# Antibody replacements at the surface of an H-type lectin domain

The target, an H-type lectin domain-containing protein from Actinomycetes: MALVVLPHDLRVSGTLKAGNIASGLLRIVPTPNTPTSMAVTGLNLAGAGAVRAWATANTLVPGSTVVEVSVSDPTSTGFTVVVYRTNDTVTLVRWIAIRDRE

The starting antibody Fv: VH: QVQLVQSGAEVKKPGSSVKVSCKASGGTSHFYATIWVRQAPGQGLEWMGRILLLSGKTNYAQKFQGRVTITADKSTTTAYMELSSLRSEDTAVYYCARWGSVPEKGIWSDWGQGTLVTVSS VL: DIQMTQSPSTLSASVGDRVTITCRASQSISNNLAWYQQKPGKAPKLLIYKASNLASGVPSRFSGSGSGTEFTLTISSLQPDDFATYYCQQYRSSSWTFGQGTKLEIK

The site combined strands bearing S37, M38, E68, V82 and Y84 with a loop running from V29 to P35. From the antibody, VH F31, VH L52 and VH L54 lay against the strands, while VH S101 paired its backbone with target P35 and S37. VL met the loop at T31, P32 and N33.

Antibody residues here always carry VH or VL, and unprefixed residues belong to the target. Numbering is sequential along each chain. Each step made replacements in the parent, the best design up to that point. None of these antibodies was made or assayed, so all structures and binding effects are predictions.

## VH L54V and VL R92H

The first step paired VH L54V with VL R92H, and the calculation strongly disfavored it. In the parent, VH L54 rested on S70 and V82, and the backbone of VL R92 hydrogen-bonded to N33. Valine may have been too short to reach the strands, but the variant could not be placed reliably, and neither replacement was isolated.

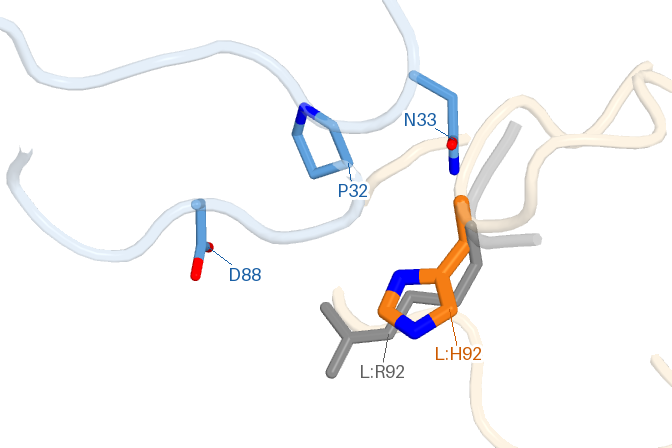
VL R92H overlaid on the parent's pose near P32, N33 and D88, with the old side chain gray, the new one orange and target residues blue. Here and below, any dashes link polar atoms that lie close in one sampled model; the description keeps to bonds found in a majority of the models.

## VH S29R and VL Y91W

VH S29R with VL Y91W was far inferior by the score. VH S29 had only grazed D73, whereas VL Y91 lay against T31 and bonded through its backbone to N33. A larger ring might have crowded the loop, although no dependable pose emerged to show it.

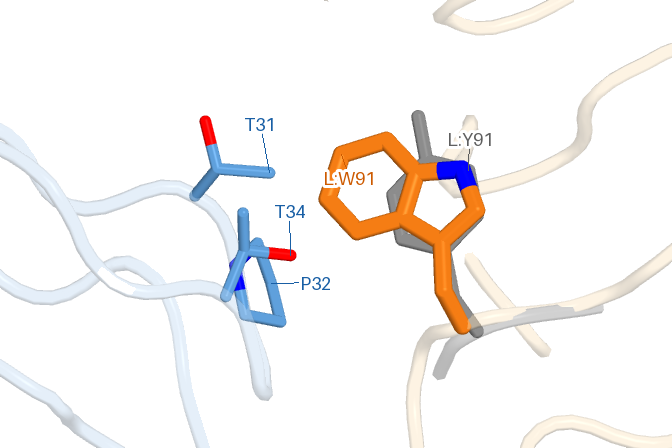
VL Y91W overlaid on the parent's pose beside T31, P32 and T34.

## VH P103R

Replacing a CDR-H3 proline, VH P103R, left the score about level, and the parent was retained. Proline had packed against T36 and M38. Arginine kept M38 and added a backbone hydrogen bond with S37, but brought its positive charge near R27, which may have offset the benefit. Elsewhere, VL R92 gained a salt bridge to D88, while VH I107 left T31 and VL Y91 lost its bond to N33.

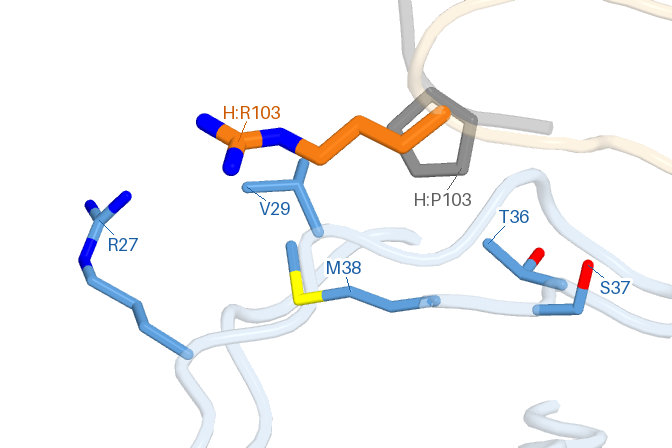
VH P103R among R27, T36, S37 and M38.

## VH L52F

The calculation disfavored VH L52F. This CDR-H2 leucine had fitted against E68 and Y84. Perhaps a rigid, larger ring suited that space poorly, but the variant's placement was too uncertain to say.

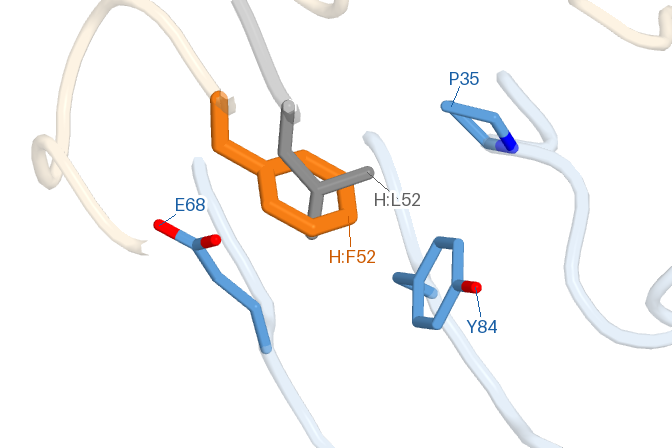
VH L52F beside P35, E68 and Y84.

## VH Y32F

VH Y32F, which removed just a hydroxyl from CDR-H1, was much inferior by the score. The tyrosine had made only glancing contact with P35, and the variant had no reliable pose. The contacts did not explain so large a loss.

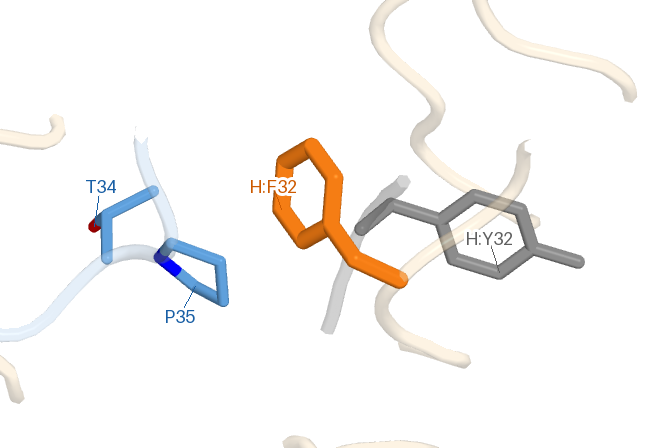
VH Y32F near T34 and P35.

## VH L52T and VL Y91E

Together, VH L52T and VL Y91E were heavily disfavored by the calculation. The leucine had covered E68 and Y84, and the tyrosine T31. Smaller, more polar side chains plausibly gave up that packing, though the new contacts could not be established.

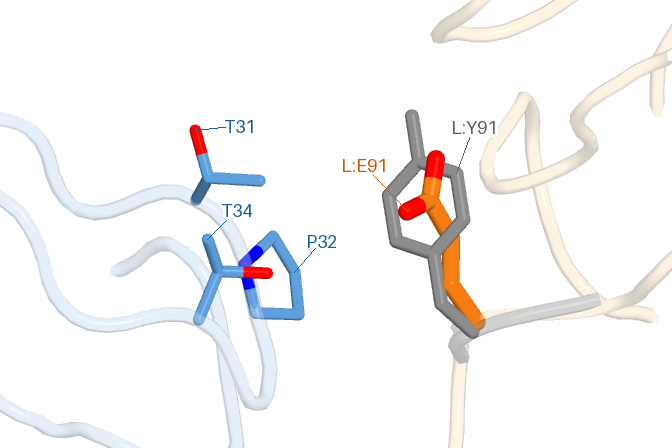
VL Y91E overlaid on the parent's pose near T31, P32 and T34.

## VH K57R and VH I107P

The step combining VH K57R and VH I107P was inferior by the score. The lysine had hydrogen-bonded to the backbone of V67, and the isoleucine had leaned on T31. Proline could have distorted CDR-H3, but without a trustworthy pose this remained a guess.

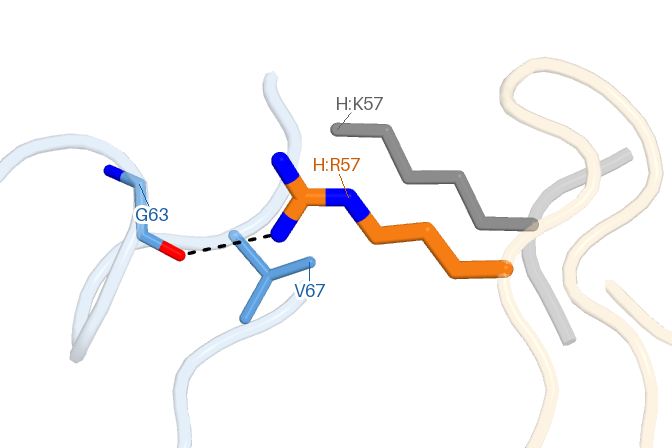
VH K57R near G63 and V67.

## VH L54F and VH I107T

VH L54F with VH I107T was disfavored by the calculation, so the starting design remained the parent. One replacement enlarged the side chain facing S70 and V82, and the other put a smaller, polar one where isoleucine had met T31. The binding geometry was uncertain, and either could have been responsible.

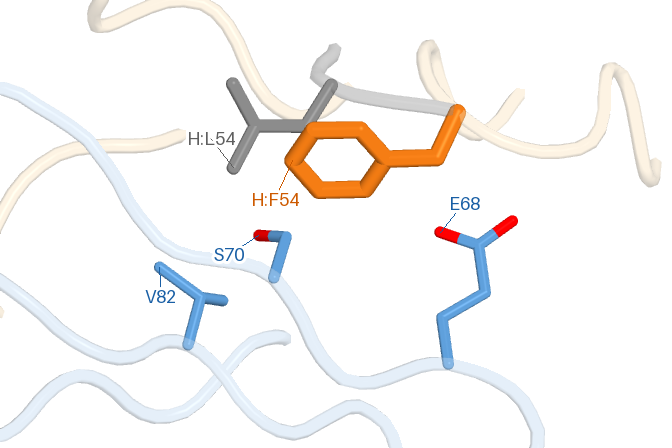
VH L54F beside E68, S70 and V82.

## VH K57R and VL N32Y

VH K57R with VL N32Y was far superior by the score, and both entered the parent. In CDR-L1, asparagine had packed only against P32. Tyrosine spread across T31, P32 and D88 and hydrogen-bonded to D88. Its chemistry seemed well suited, offering a ring for the proline and a hydroxyl for the carboxylate.

VH R57 packed against V67 in place of the lysine's hydrogen bond. VH L52 gained P35 and VL R92 gained P32, while contacts from VH F31 to S72, VH I107 to T31 and VL Y91 to N33 lapsed. The tyrosine offered the more visible explanation, but it was never tried alone.

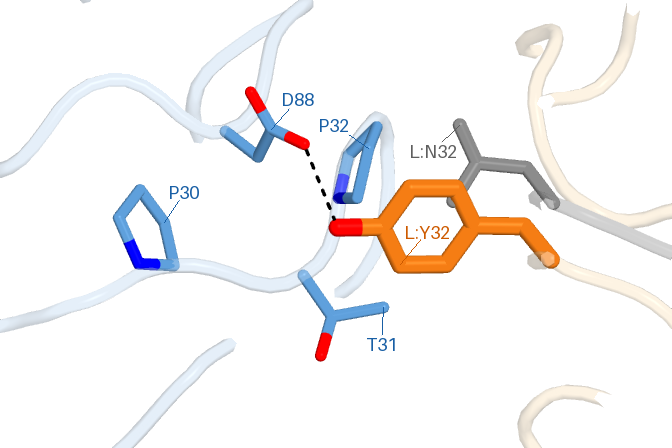
VL N32Y among P30, T31, P32 and D88.

## VH F31S and VL Y32H

The calculation was roughly indifferent to VH F31S with VL Y32H, and neither was kept. Serine held on to V82 but gave up the phenylalanine's contacts with S37 and T80. Histidine lost T31 while preserving the packing against P32 and D88 and the bond to D88, suggesting that another polar ring could serve there.

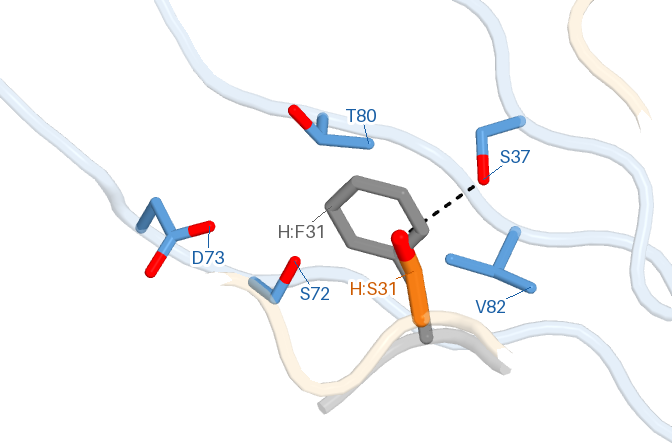
VH F31S near S37, S72, T80 and V82.

## VH P103S

VH P103S was favored by the calculation and carried forward. Where proline had touched T36 and M38, serine met I28 and M38, hydrogen-bonded to the backbone of V29, and paired its own backbone with S37. VH E104 also reached V29 and VH R50 bonded to the backbone of N33, although VH W99 lost its bond to T34.

Unlike proline, serine has a backbone NH to donate. Yet arginine had made the S37 pairing too, in an earlier parent, without improving the score. The advantage therefore probably involved serine's small, uncharged side chain and its hydroxyl.

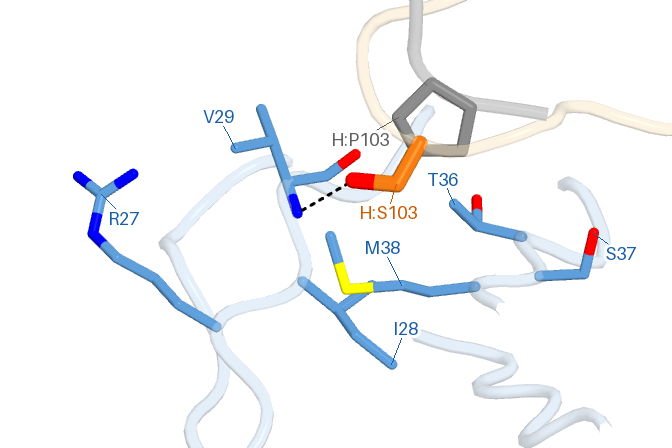
VH P103S among I28, V29, S37 and M38.

## VH S101N and VL S94K

The pair VH S101N and VL S94K proved superior by the score and became the new parent. Asparagine preserved serine's bond to T31 and the backbone pairing with P35 and S37. Its longer side chain, ending in an amide that can both donate and accept, added hydrogen bonds to T36 and the backbone of V29.

VL K94 lay against N33, as serine had. Elsewhere VH H30 gained a bond to S72, while VH R57 and VH W99 lost their packing on V67 and T34, respectively. The richer polar network was a plausible cause, though the two replacements were not separated.

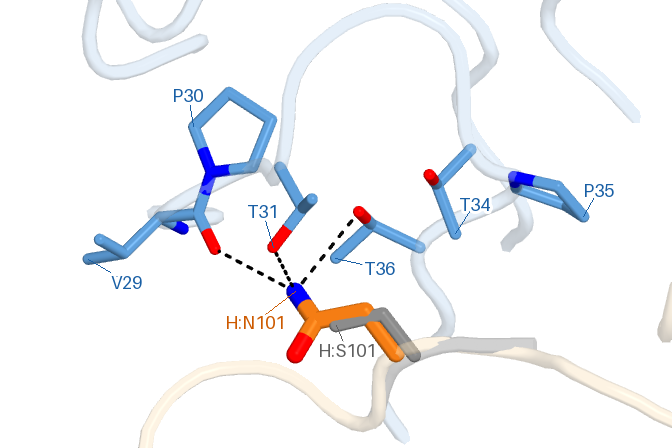
VH S101N beside V29, T31, P35 and T36.

## VH W99R

By the score, VH W99R was far inferior. Tryptophan had only brushed T34 and P35, and arginine just skimmed T34. Farther away, VH H30 lost its bonds to S72 and D73, and VH R50 stopped packing against Y84. The indole may have supported the shape of the binding surface in a way that a flexible, charged chain could not.

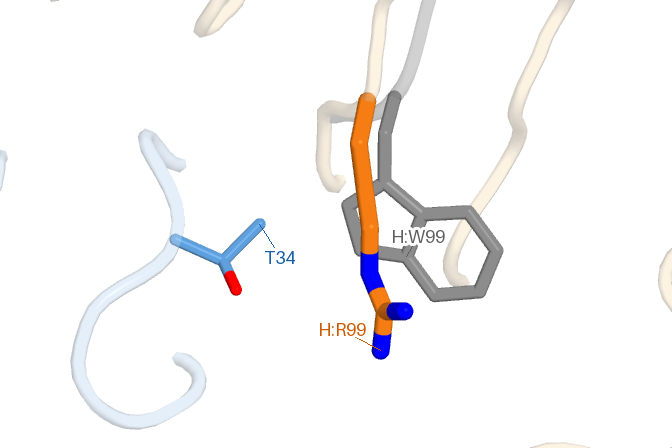
VH W99R next to T34.

## VH H30N and VH N101S

The calculation disfavored VH H30N combined with the reversion VH N101S. Histidine's bonds to S72 and D73 vanished, and VH N30 found no lasting partner. VH S101 kept the backbone pairing and the bond to T31 but lost those to V29 and T36. Either set of losses could have mattered.

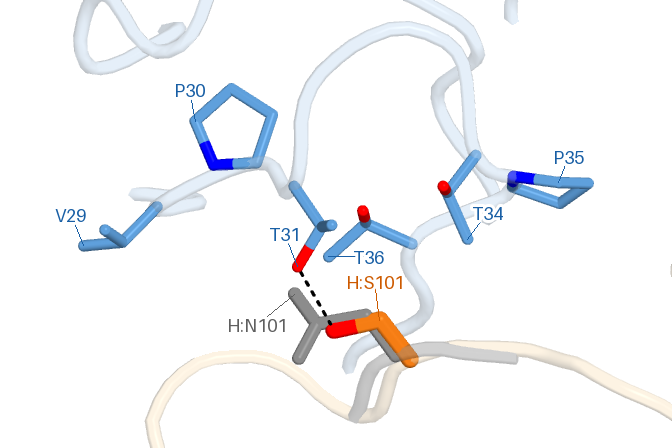
VH N101S beside V29, T31, P35 and T36.

## VH L54I and VH V102Y

VH L54I with VH V102Y came out much inferior by the score. Isoleucine sat against S70 instead of V82, and tyrosine, despite its bulk, stayed marginal near S37, as valine had. VH H30 lost its bonds and VH A33 left P35, suggesting a disturbance that reached CDR-H1.

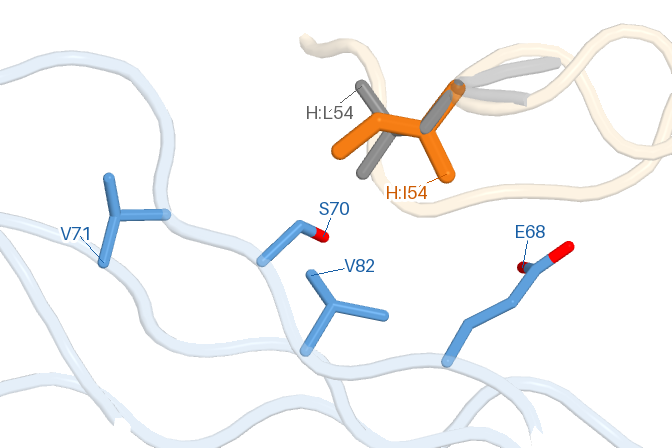
VH L54I among E68, S70, V71 and V82.

## VH L54I and VH W99R

Combining VH L54I with VH W99R was strongly disfavored by the calculation. Neither new side chain held a steady contact, so the leucine's packing on V82 was gone, along with the contacts of VH H30 and VH A33. Because VH W99R had been very costly alone, the isoleucine's share could not be judged.

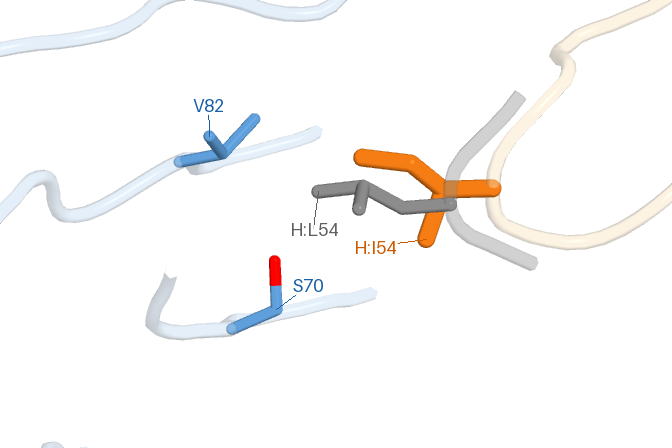
VH L54I near S70 and V82.

## VH L54F and VH V102N

VH L54F with VH V102N was inferior by the score. Phenylalanine kept V82 and added P35 and E68, while asparagine, like valine, scarcely met S37. VH H30 and VH A33 again lost their partners, so the broader local packing may have come at the expense of the fit nearby.

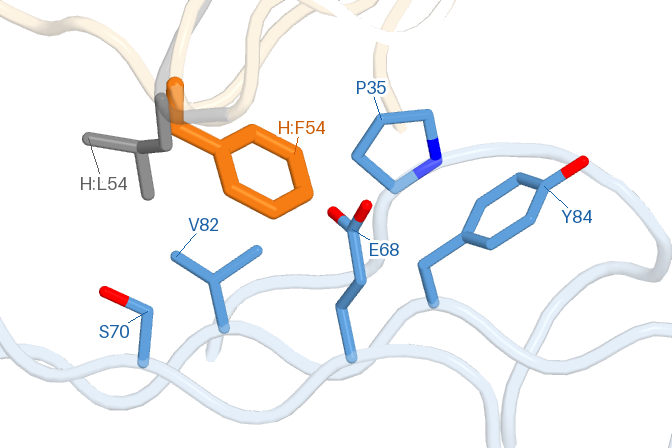
VH L54F among P35, E68, V82 and Y84.

## VH S55T and VH G100L

The calculation sharply disfavored VH S55T with VH G100L. Threonine failed to keep serine's hydrogen bond to E68. Glycine had lightly touched T34 and P35, and leucine made similarly faint contact with P35 and S37, while the contacts of VH H30 and VH A33 disappeared. The lost bond or the added bulk in CDR-H3 might have been responsible.

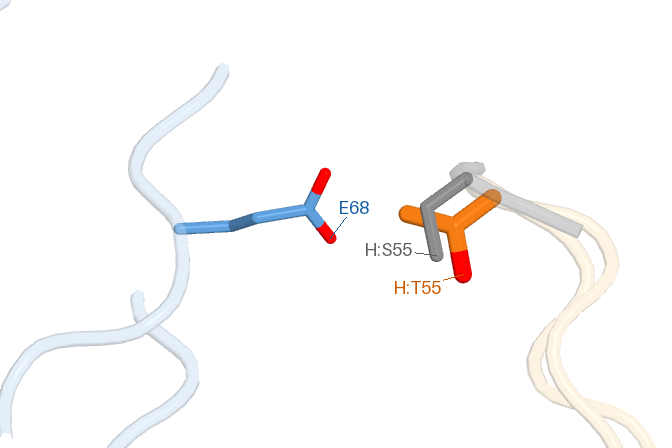
VH S55T next to E68.

## The resulting design and what the target favored

The best design overall was the parent formed by VH S101N and VL S94K: VH: QVQLVQSGAEVKKPGSSVKVSCKASGGTSHFYATIWVRQAPGQGLEWMGRILLLSGRTNYAQKFQGRVTITADKSTTTAYMELSSLRSEDTAVYYCARWGNVSEKGIWSDWGQGTLVTVSS VL: DIQMTQSPSTLSASVGDRVTITCRASQSISNYLAWYQQKPGKAPKLLIYKASNLASGVPSRFSGSGSGTEFTLTISSLQPDDFATYYCQQYRSKSWTFGQGTKLEIK

It carried VH K57R, VH S101N, VH P103S, VL N32Y and VL S94K. It was far superior to the start by the score, and its interface was predicted with confidence.

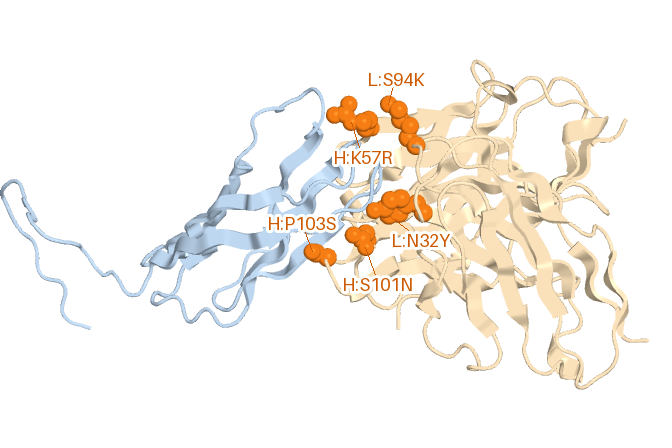
The whole final complex, with the target pale blue, the antibody pale orange and side chains that differ from the start as orange spheres.

Along target I28 to M38, the predictions favored compact, neutral hydrogen-bonding residues in CDR-H3: VH N101 and VH S103, with their backbones paired to the target's. At P32 and D88 they favored a ring able to hydrogen-bond, VL Y32 or possibly histidine. VL Y91, VL R92 and VL K94 completed the contact with the loop.

Across the strands, the favored design kept VH L52 against P35 and Y84 and VH L54 against V82. Polar partners surrounded these leucines: VH R50 bonded to Y84, VH H30 to S72 and D73, and VH S55 to E68, which also formed a salt bridge with VH R57. The ring of VH F31 appeared less essential.

The predictions argued against phenylalanine in place of VH L52 or VH Y32, and arginine in place of VH W99, even though the last two residues hardly touched the target. Replacing VH L54 or VL Y91 was also disfavored, although only tried in pairs, and positive charge beside R27 brought no gain. Overall, they favored adding well-matched contacts around the target's loop while preserving the fit of CDR-H1 and CDR-H2 on its strands.